Side-chain replacements in a nanobody against an IS30 family transposase

The starting design was a 119-residue nanobody (VHH) set against a largely helical surface of an IS30 family transposase sequence, possibly a single domain. Structures and binding effects alike were computed rather than measured.

Target: MNKFFDLDNRKKLQFLLSDGFSLTIIQKKLNITRSILYTELKRGLTAEEYQNRQYVKYSPVKAIVSEIKKYVGEDSWDVVKEACYEKRDL

Starting nanobody: EVQLVESGGGLVQPGGSLRLSCAASGRTDDTIFMGWFRQAPGQEREFVALIISSSGRTDYSDSAKGRFTISRDNAKNTVYLQMNSLKPEDTGVYFCAASSLETVPPLYWGQGTQVTVSS

Predicted complex (target, then binder):
């Protein structure tokens, strides 16, 4: 379960990834385990991006949307996704 | 923070109707949606209905379609679930939920209101 990645920490992760820090350094800077970090990367990347280790493409918006999907399920996903991407500060 | 208080649950006969209310307070302007989930004994919590905060667009689970209607009164920060043609299978605790982009977890839950459909 996610206990660390609020919006502020997701933006911090995005910044560190964009600046080219290794995952090991990011773990130390955020004080999190490798498991917590990989779980969040899966949330903020498409399956293809994650598989290809394209971590600079990590998106806080995609991560939030992916987490919400867990609660609403597949039936309402399109409606929720559309609403999330319509907000201007996503 | 968002606080959610459900009301309107009760005992009703099959075929009857109930209207659930969810009063929201706090920072409700940051929500993406509000919605209803339910949990029957021995089951996991399941989605029932949602309403998108910005557009008012609604969506329903297959079991709710045609019988339940979610609506909103913005002046009261209250979301309603009108439940018609109730069946024993609708029995459970109904939870109001609200999404947030800024917090962990990204959902707030109410305490739940019991709905019992029994002859």
């Amino acid at each position: 379960m996610n206990k660390f990645f609020d919006l502020d920490n997701r933006k911090k992760l995005q910044f560190l990834l964009s600046d080219g820090f290794s995952l090991t350094i990011i773990q130390k800077k955020l004080n999190i385990t490798r498991s917590i970090l990989y779980t969040e990367l899966k949330r903020g990347l498409t399956a293809e991006e994650y598989q290809n280790r394209q971590y600079v493409k990590y998106s806080p918006v995609k991560a939030i949307v992916s987490e919400i999907k867990k609660y609403v399920g597949e039936d309402s996903w399109d409606v929720v996704k559309e609403a999330c991407y319509e907000k201007r500060d996503l | 923070e968002v606080q959610l208080v459900e009301s309107g649950g009760g005992l009703v006969q099959p075929g009857g109707s109930l209207r659930l209310s969810c009063a929201a307070s706090g920072r409700t302007d940051d929500t993406i949606f509000m919605g209803w989930f339910r949990q029957a004994p021995g089951q996991e919590r399941e989605f029932v209905a949602l309403i998108i905060s910005s557009s008012g667009r609604t969506d329903y689970s297959d079991s709710a379609k045609g019988r339940f209607t979610i609506s909103r009164d913005n002046a009261k920060n209250t979301v309603y679930l009108q439940m018609n043609s109730l069946k024993p299978e609708d029995t459970g605790v109904y939870f109001c939920a609200a999404s947030s982009l800024e917090t962990v977890p990204p959902l707030y839950w109410g305490q739940g209101t019991q709905v019992t459909v029994s002859s």

Numbering is sequential along each chain. The nanobody's CDR1 and CDR2 lay along the target's Ile68 to Cys84, with CDR2's Arg57 forming a salt bridge to target Glu82. CDR3 reached the target's N-terminal loop and the helix bearing Ile64, Ile68 and Tyr71. Each round altered the parent, meaning the best design so far. Below, replaced residues belong to the binder and the residues they touch to the target.

1. The first round changed phenylalanine 33 to leucine and valine 104 to alanine. Phe33, in CDR1, had touched Ile68, Val72 and Val80, and Val104, in CDR3, had touched Asn2, Lys3 and Asp6. The variant was predicted to bind about as tightly as the parent, which was kept. Leu33 retained only Val80, while Ala104 added Phe5, so a loss may have offset a gain.

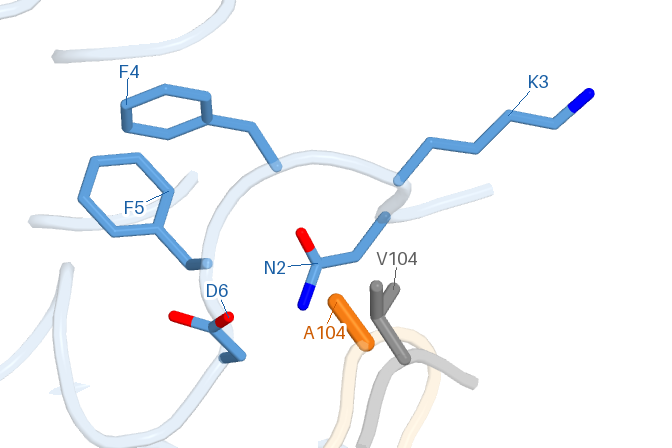
Valine 104 to alanine beside target Asn2 to Asp6, with the old side chain gray, the new one orange and target residues blue. Only one of the repeated predictions is pictured each time, with dashes for its possible hydrogen bonds; the text goes by what most predictions agree on, which may be fewer bonds.

2. Next came serine 54 to glycine in CDR2 and leucine 101 to threonine in CDR3. Ser54 had grazed Glu86, and Leu101 had rested against Ile64 and Lys87. The modelled grip was about the same, and the parent stayed. Gly54 made no lasting contact, while Thr101 met Ile64 and Leu90, perhaps preserving enough nonpolar contact.

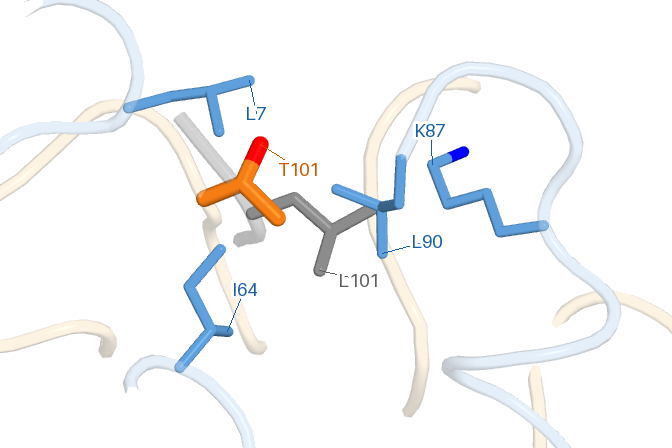
Leucine 101 to threonine, with target Leu7, Ile64, Lys87 and Leu90.

3. This round combined aspartate 29 to serine, in CDR1, with valine 104 to alanine. Asp29 had only brushed Lys87, and Val104 lay against the N-terminal loop. The pair was expected to improve binding and was carried forward. Ser29 remained peripheral, but Ala104 added Phe5, binder Pro105 reached Met1, and binder Glu102 formed a backbone hydrogen bond with Leu7. The smaller alanine may have let the loops settle together, although neither replacement was tested alone here.

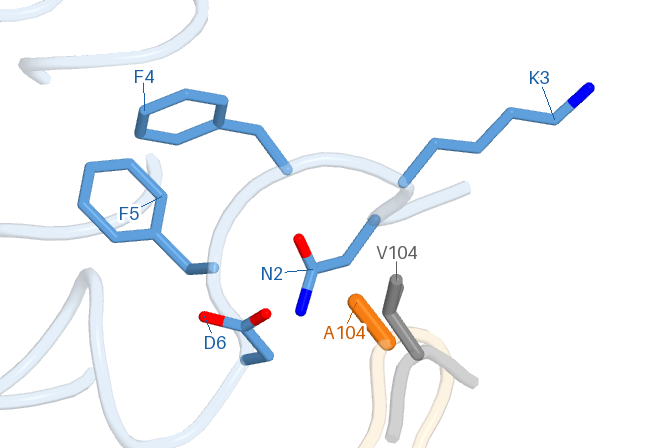
Valine 104 to alanine, with target Asn2 to Asp6.

4. Phenylalanine 33 to asparagine was paired with leucine 107 to phenylalanine. Phe33 had touched Ile68, Val72 and Val80, and Leu107, in CDR3, had touched Tyr71. The variant was predicted to bind less strongly and was dropped. Phe107 added Ile68, but Asn33 only skimmed Val80. A polar amide probably suited this hydrophobic patch poorly.

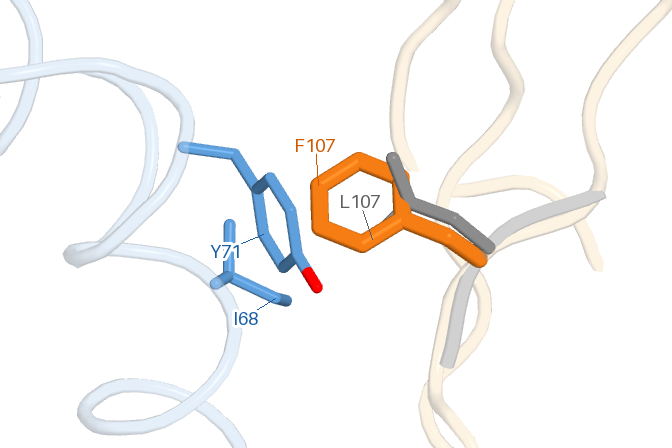
Leucine 107 to phenylalanine, with target Ile68 and Tyr71.

5. Within CDR3, threonine 103 was changed to valine and proline 106 to glycine. Thr103 had lightly touched Phe5 and Asp6, while Pro106 sat against Glu67 and Ile68. By the model's reckoning this was a far weaker binder, and the parent stood. The variant could not be placed reliably. Losing proline's rigid ring may have loosened the loop, though the valine could have contributed.

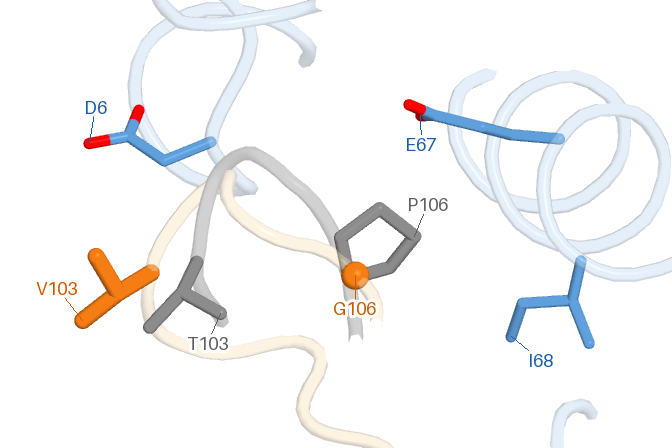
Proline 106 to glycine and threonine 103 to valine, laid onto the parent's pose, with target Asp6, Glu67 and Ile68.

6. The next replacements were leucine 101 to isoleucine and glutamate 102 to tyrosine. Leu101 had touched Lys87, and Glu102 had bonded to Leu7 through the backbone. Tighter binding was predicted, and this became the parent. Ile101 met both Ile64 and Lys87, while Tyr102 leaned on Leu7 and hydrogen-bonded to Asp89. Tyrosine plausibly suited these mixed nonpolar and acidic surroundings, but the credit belonged to the pair.

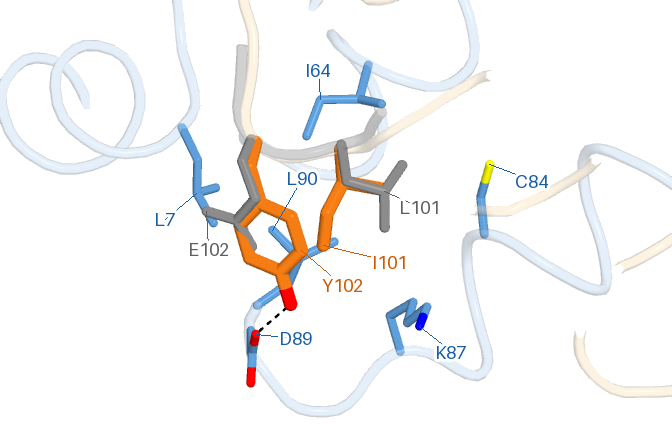
Leucine 101 to isoleucine and glutamate 102 to tyrosine, with target Leu7, Ile64, Cys84, Lys87, Asp89 and Leu90.

7. The same positions were then changed by isoleucine 101 to glycine and tyrosine 102 to methionine. The old side chains had engaged Ile64, Lys87, Leu7 and Asp89. The computed grip was far worse, and the parent was retained. No dependable pose emerged. Glycine offers no side chain and methionine no hydroxyl, so the loop probably lost an anchor.

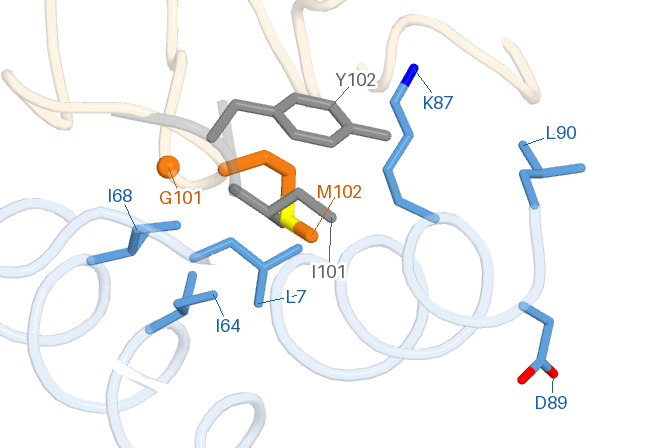
Isoleucine 101 to glycine and tyrosine 102 to methionine, with target Leu7, Ile64, Ile68, Lys87, Asp89 and Leu90.

8. Phenylalanine 33 to tyrosine accompanied alanine 104 to isoleucine. Phe33 had touched Val72 and Val80, and Ala104 had nestled against Asn2, Lys3, Phe5 and Asp6. The pair was expected to weaken binding greatly and was discarded. The model found no trustworthy placement. A hydroxyl among valines, extra bulk against the loop, or both could have been responsible.

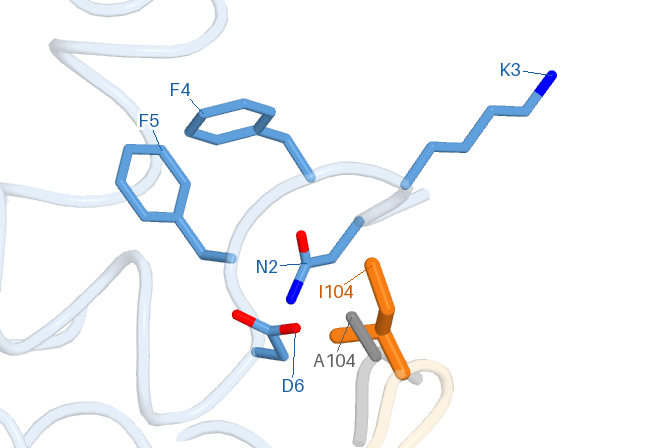
Alanine 104 to isoleucine, with target Asn2 to Asp6.

9. In CDR1, serine 29 was changed to asparagine and phenylalanine 33 to alanine. Ser29 had grazed Lys87, while Phe33 covered Val72 and Val80. The variant was predicted to bind less strongly and was set aside. Asn29 stayed marginal, Ala33 made no persistent contact, and binder Ile32 lost Ala83 and Cys84. Alanine was probably too short to reach the patch.

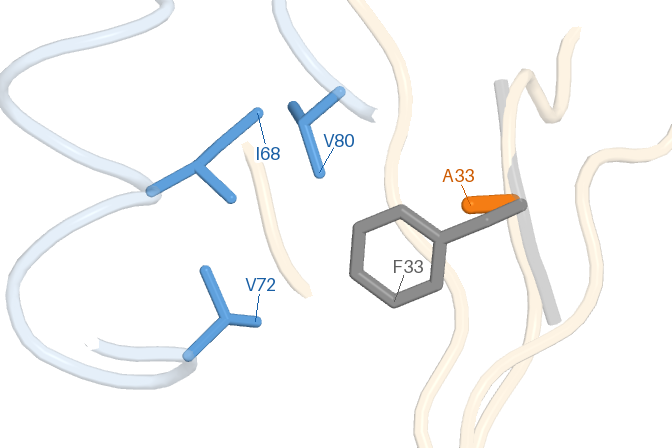
Phenylalanine 33 to alanine, with target Ile68, Val72 and Val80.

10. This round took serine 99 to phenylalanine and threonine 103 to arginine, both in CDR3. Ser99 had scarcely reached Ile68, and Thr103 had skimmed Phe5 and Asp6. The model rated the variant a stronger binder, and it became the parent. Phe99 lay against Ile68 and Tyr71, whereas Arg103 remained peripheral. The ring likely filled unused hydrophobic space, although its effect was not isolated.

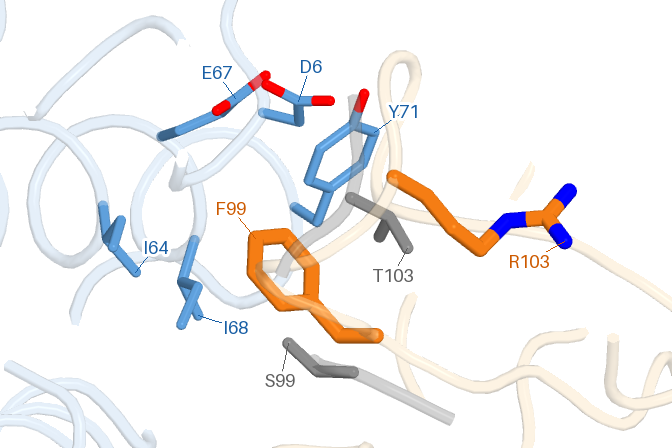
Serine 99 to phenylalanine and threonine 103 to arginine, with target Asp6, Ile64, Glu67, Ile68 and Tyr71.

11. Leucine 107 to asparagine was tried alone, at a residue resting on Tyr71. Predicted binding was about as tight as before, so the parent stayed. Asn107 kept the contact and added a hydrogen bond to Tyr71, which perhaps just repaid the loss of nonpolar surface.

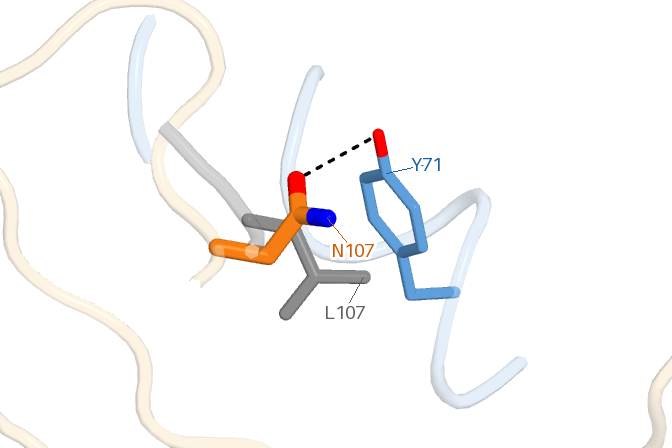
Leucine 107 to asparagine, with target Tyr71.

12. Arginine 57 to phenylalanine was combined with alanine 104 to isoleucine. Arg57 had touched Val79 and paired with Glu82, while Ala104 met Asn2, Lys3, Phe4 and Asp6. The modelled grip was far worse, and neither was kept. Phe57 held Val79 but gave up the salt bridge, and Ile104 exchanged Asn2 for Phe5. Both lost charge pairing and crowding were plausible causes.

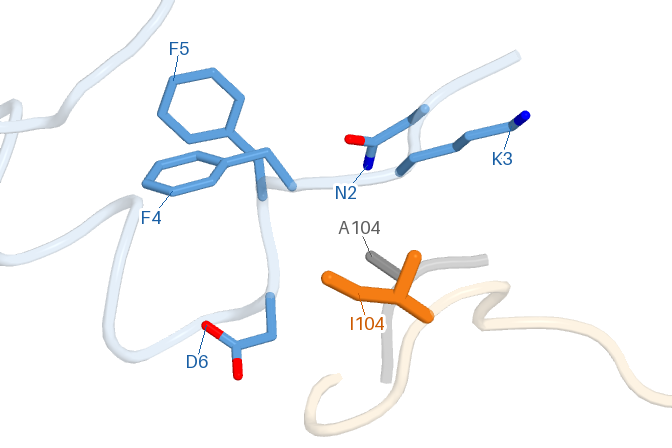
Alanine 104 to isoleucine, with target Asn2 to Asp6.

13. Alanine 104 to valine, by itself, restored the original residue where alanine had met Asn2, Lys3, Phe4 and Asp6. It was expected to weaken binding sharply, and alanine stayed. Val104 kept those contacts and added Phe5, but binder Ile32 lost Cys84 and binder Tyr102 lost Lys87. The branched side chain may have nudged other parts of the binder away, consistent with both isoleucine variants.

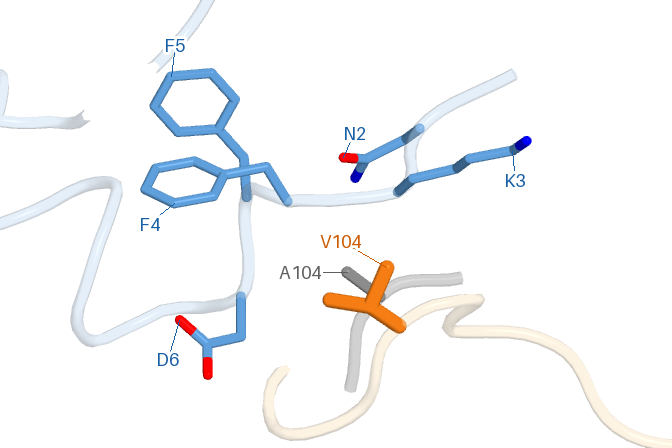
Alanine 104 to valine, with target Asn2 to Asp6.

14. In CDR2, leucine 50 was changed to lysine and aspartate 59 to isoleucine. Leu50 had touched Val72 and Ser76, and Asp59 had touched Ser76 and Val79. The variant was predicted to bind much less strongly and was dropped. The pose shifted, with Lys50 hydrogen-bonding to Ser76 and Ile59 only brushing Asp75. A charge beside Val72 may have been costly, though the replacements were not separated.

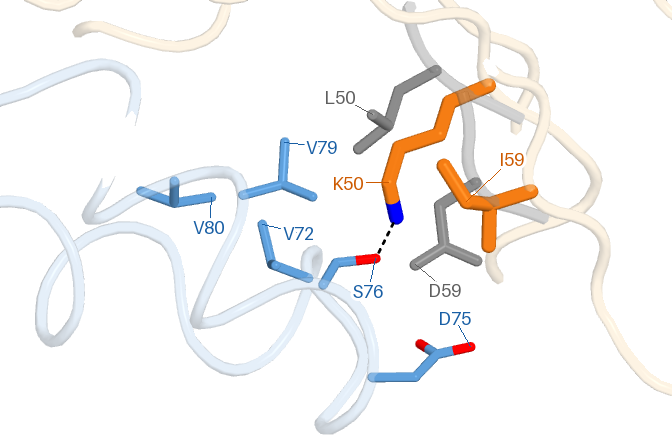
Leucine 50 to lysine and aspartate 59 to isoleucine, with target Val72, Asp75, Ser76, Val79 and Val80.

15. Phenylalanine 33 to leucine was now tried alone, in a parent whose Phe33 touched only Ile68. By the model's reckoning it was a stronger binder, and it was adopted. Leu33 met Val80 and Ala83, binder Ile32 regained Ala83, and binder Ser54 hydrogen-bonded to Glu86. With binder Phe99 now covering Ile68, leucine may have fitted the remaining space better, which could explain the contrast with round 1.

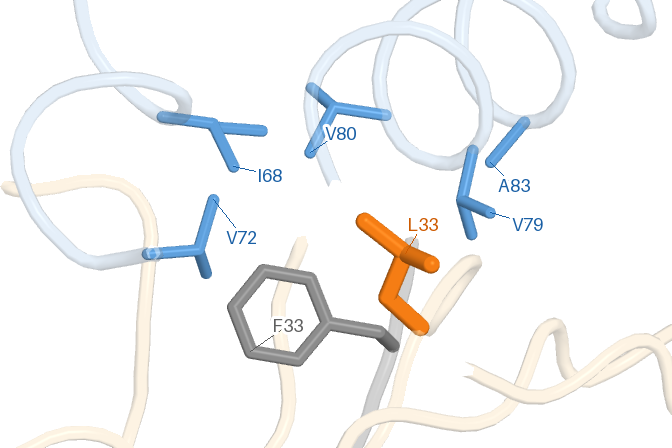
Phenylalanine 33 to leucine, with target Ile68, Val72, Val79, Val80 and Ala83.

16. Leucine 33 to isoleucine was paired with phenylalanine 99 to tyrosine. Leu33 had touched Val80 and Ala83, and Phe99 had touched Ile68 and Tyr71. Far looser binding was predicted, and the parent stood. Ile33 traded Ala83 for Ile68, Tyr99 left Tyr71 and hydrogen-bonded to Glu67, and binder Ile32 lost Ala83 and Cys84. Altered branching, the added hydroxyl, or both apparently disturbed a close fit.

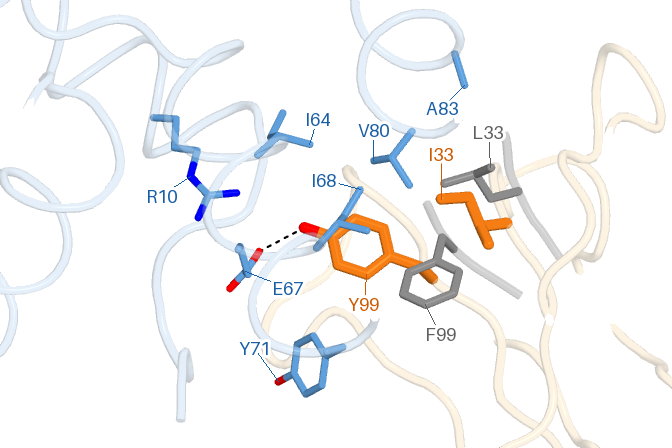
Leucine 33 to isoleucine and phenylalanine 99 to tyrosine, with target Arg10, Ile64, Glu67, Ile68, Tyr71, Val80 and Ala83.

The best design came from round 15 and carried Ser29, Leu33, Phe99, Ile101, Tyr102, Arg103 and Ala104. It was predicted to bind far better than the starting design, through a confidently modelled interface.

Final nanobody: EVQLVESGGGLVQPGGSLRLSCAASGRTSDTILMGWFRQAPGQEREFVALIISSSGRTDYSDSAKGRFTISRDNAKNTVYLQMNSLKPEDTGVYFCAAFSIYRAPPLYWGQGTQVTVSS

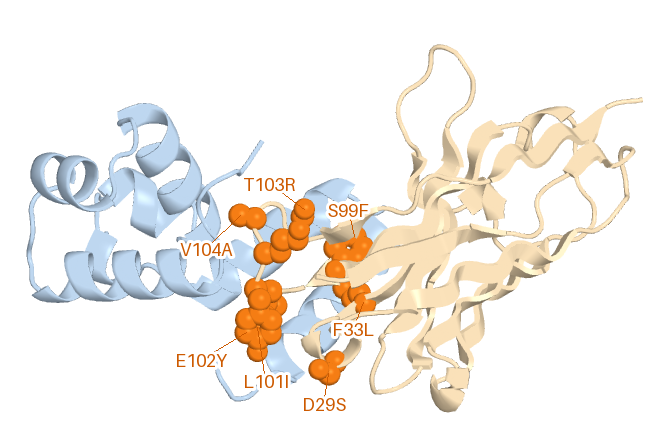
The final complex, with the target pale blue, the binder pale orange and side chains that differ from the start as orange spheres.

For this target, the predictions favored well-fitted nonpolar side chains along its helices: binder Leu33 against Val80 and Ala83, supported by binder Ile32 and Leu50, and binder Phe99 against Ile68 and Tyr71. Binder Ile101 and Tyr102 held the region around target Leu7, while the target's N-terminal loop preferred a small alanine at binder position 104. Binder Pro106 and the salt bridge from binder Arg57 to target Glu82 appeared worth keeping, and binder position 107 tolerated a polar residue.

The clearest thing to avoid was branched bulk at binder position 104. On the weaker evidence of paired replacements, the predictions also disfavored polar, very small or beta-branched residues at binder position 33, glycine at 101 or 106, lysine at 50 and tyrosine at 99.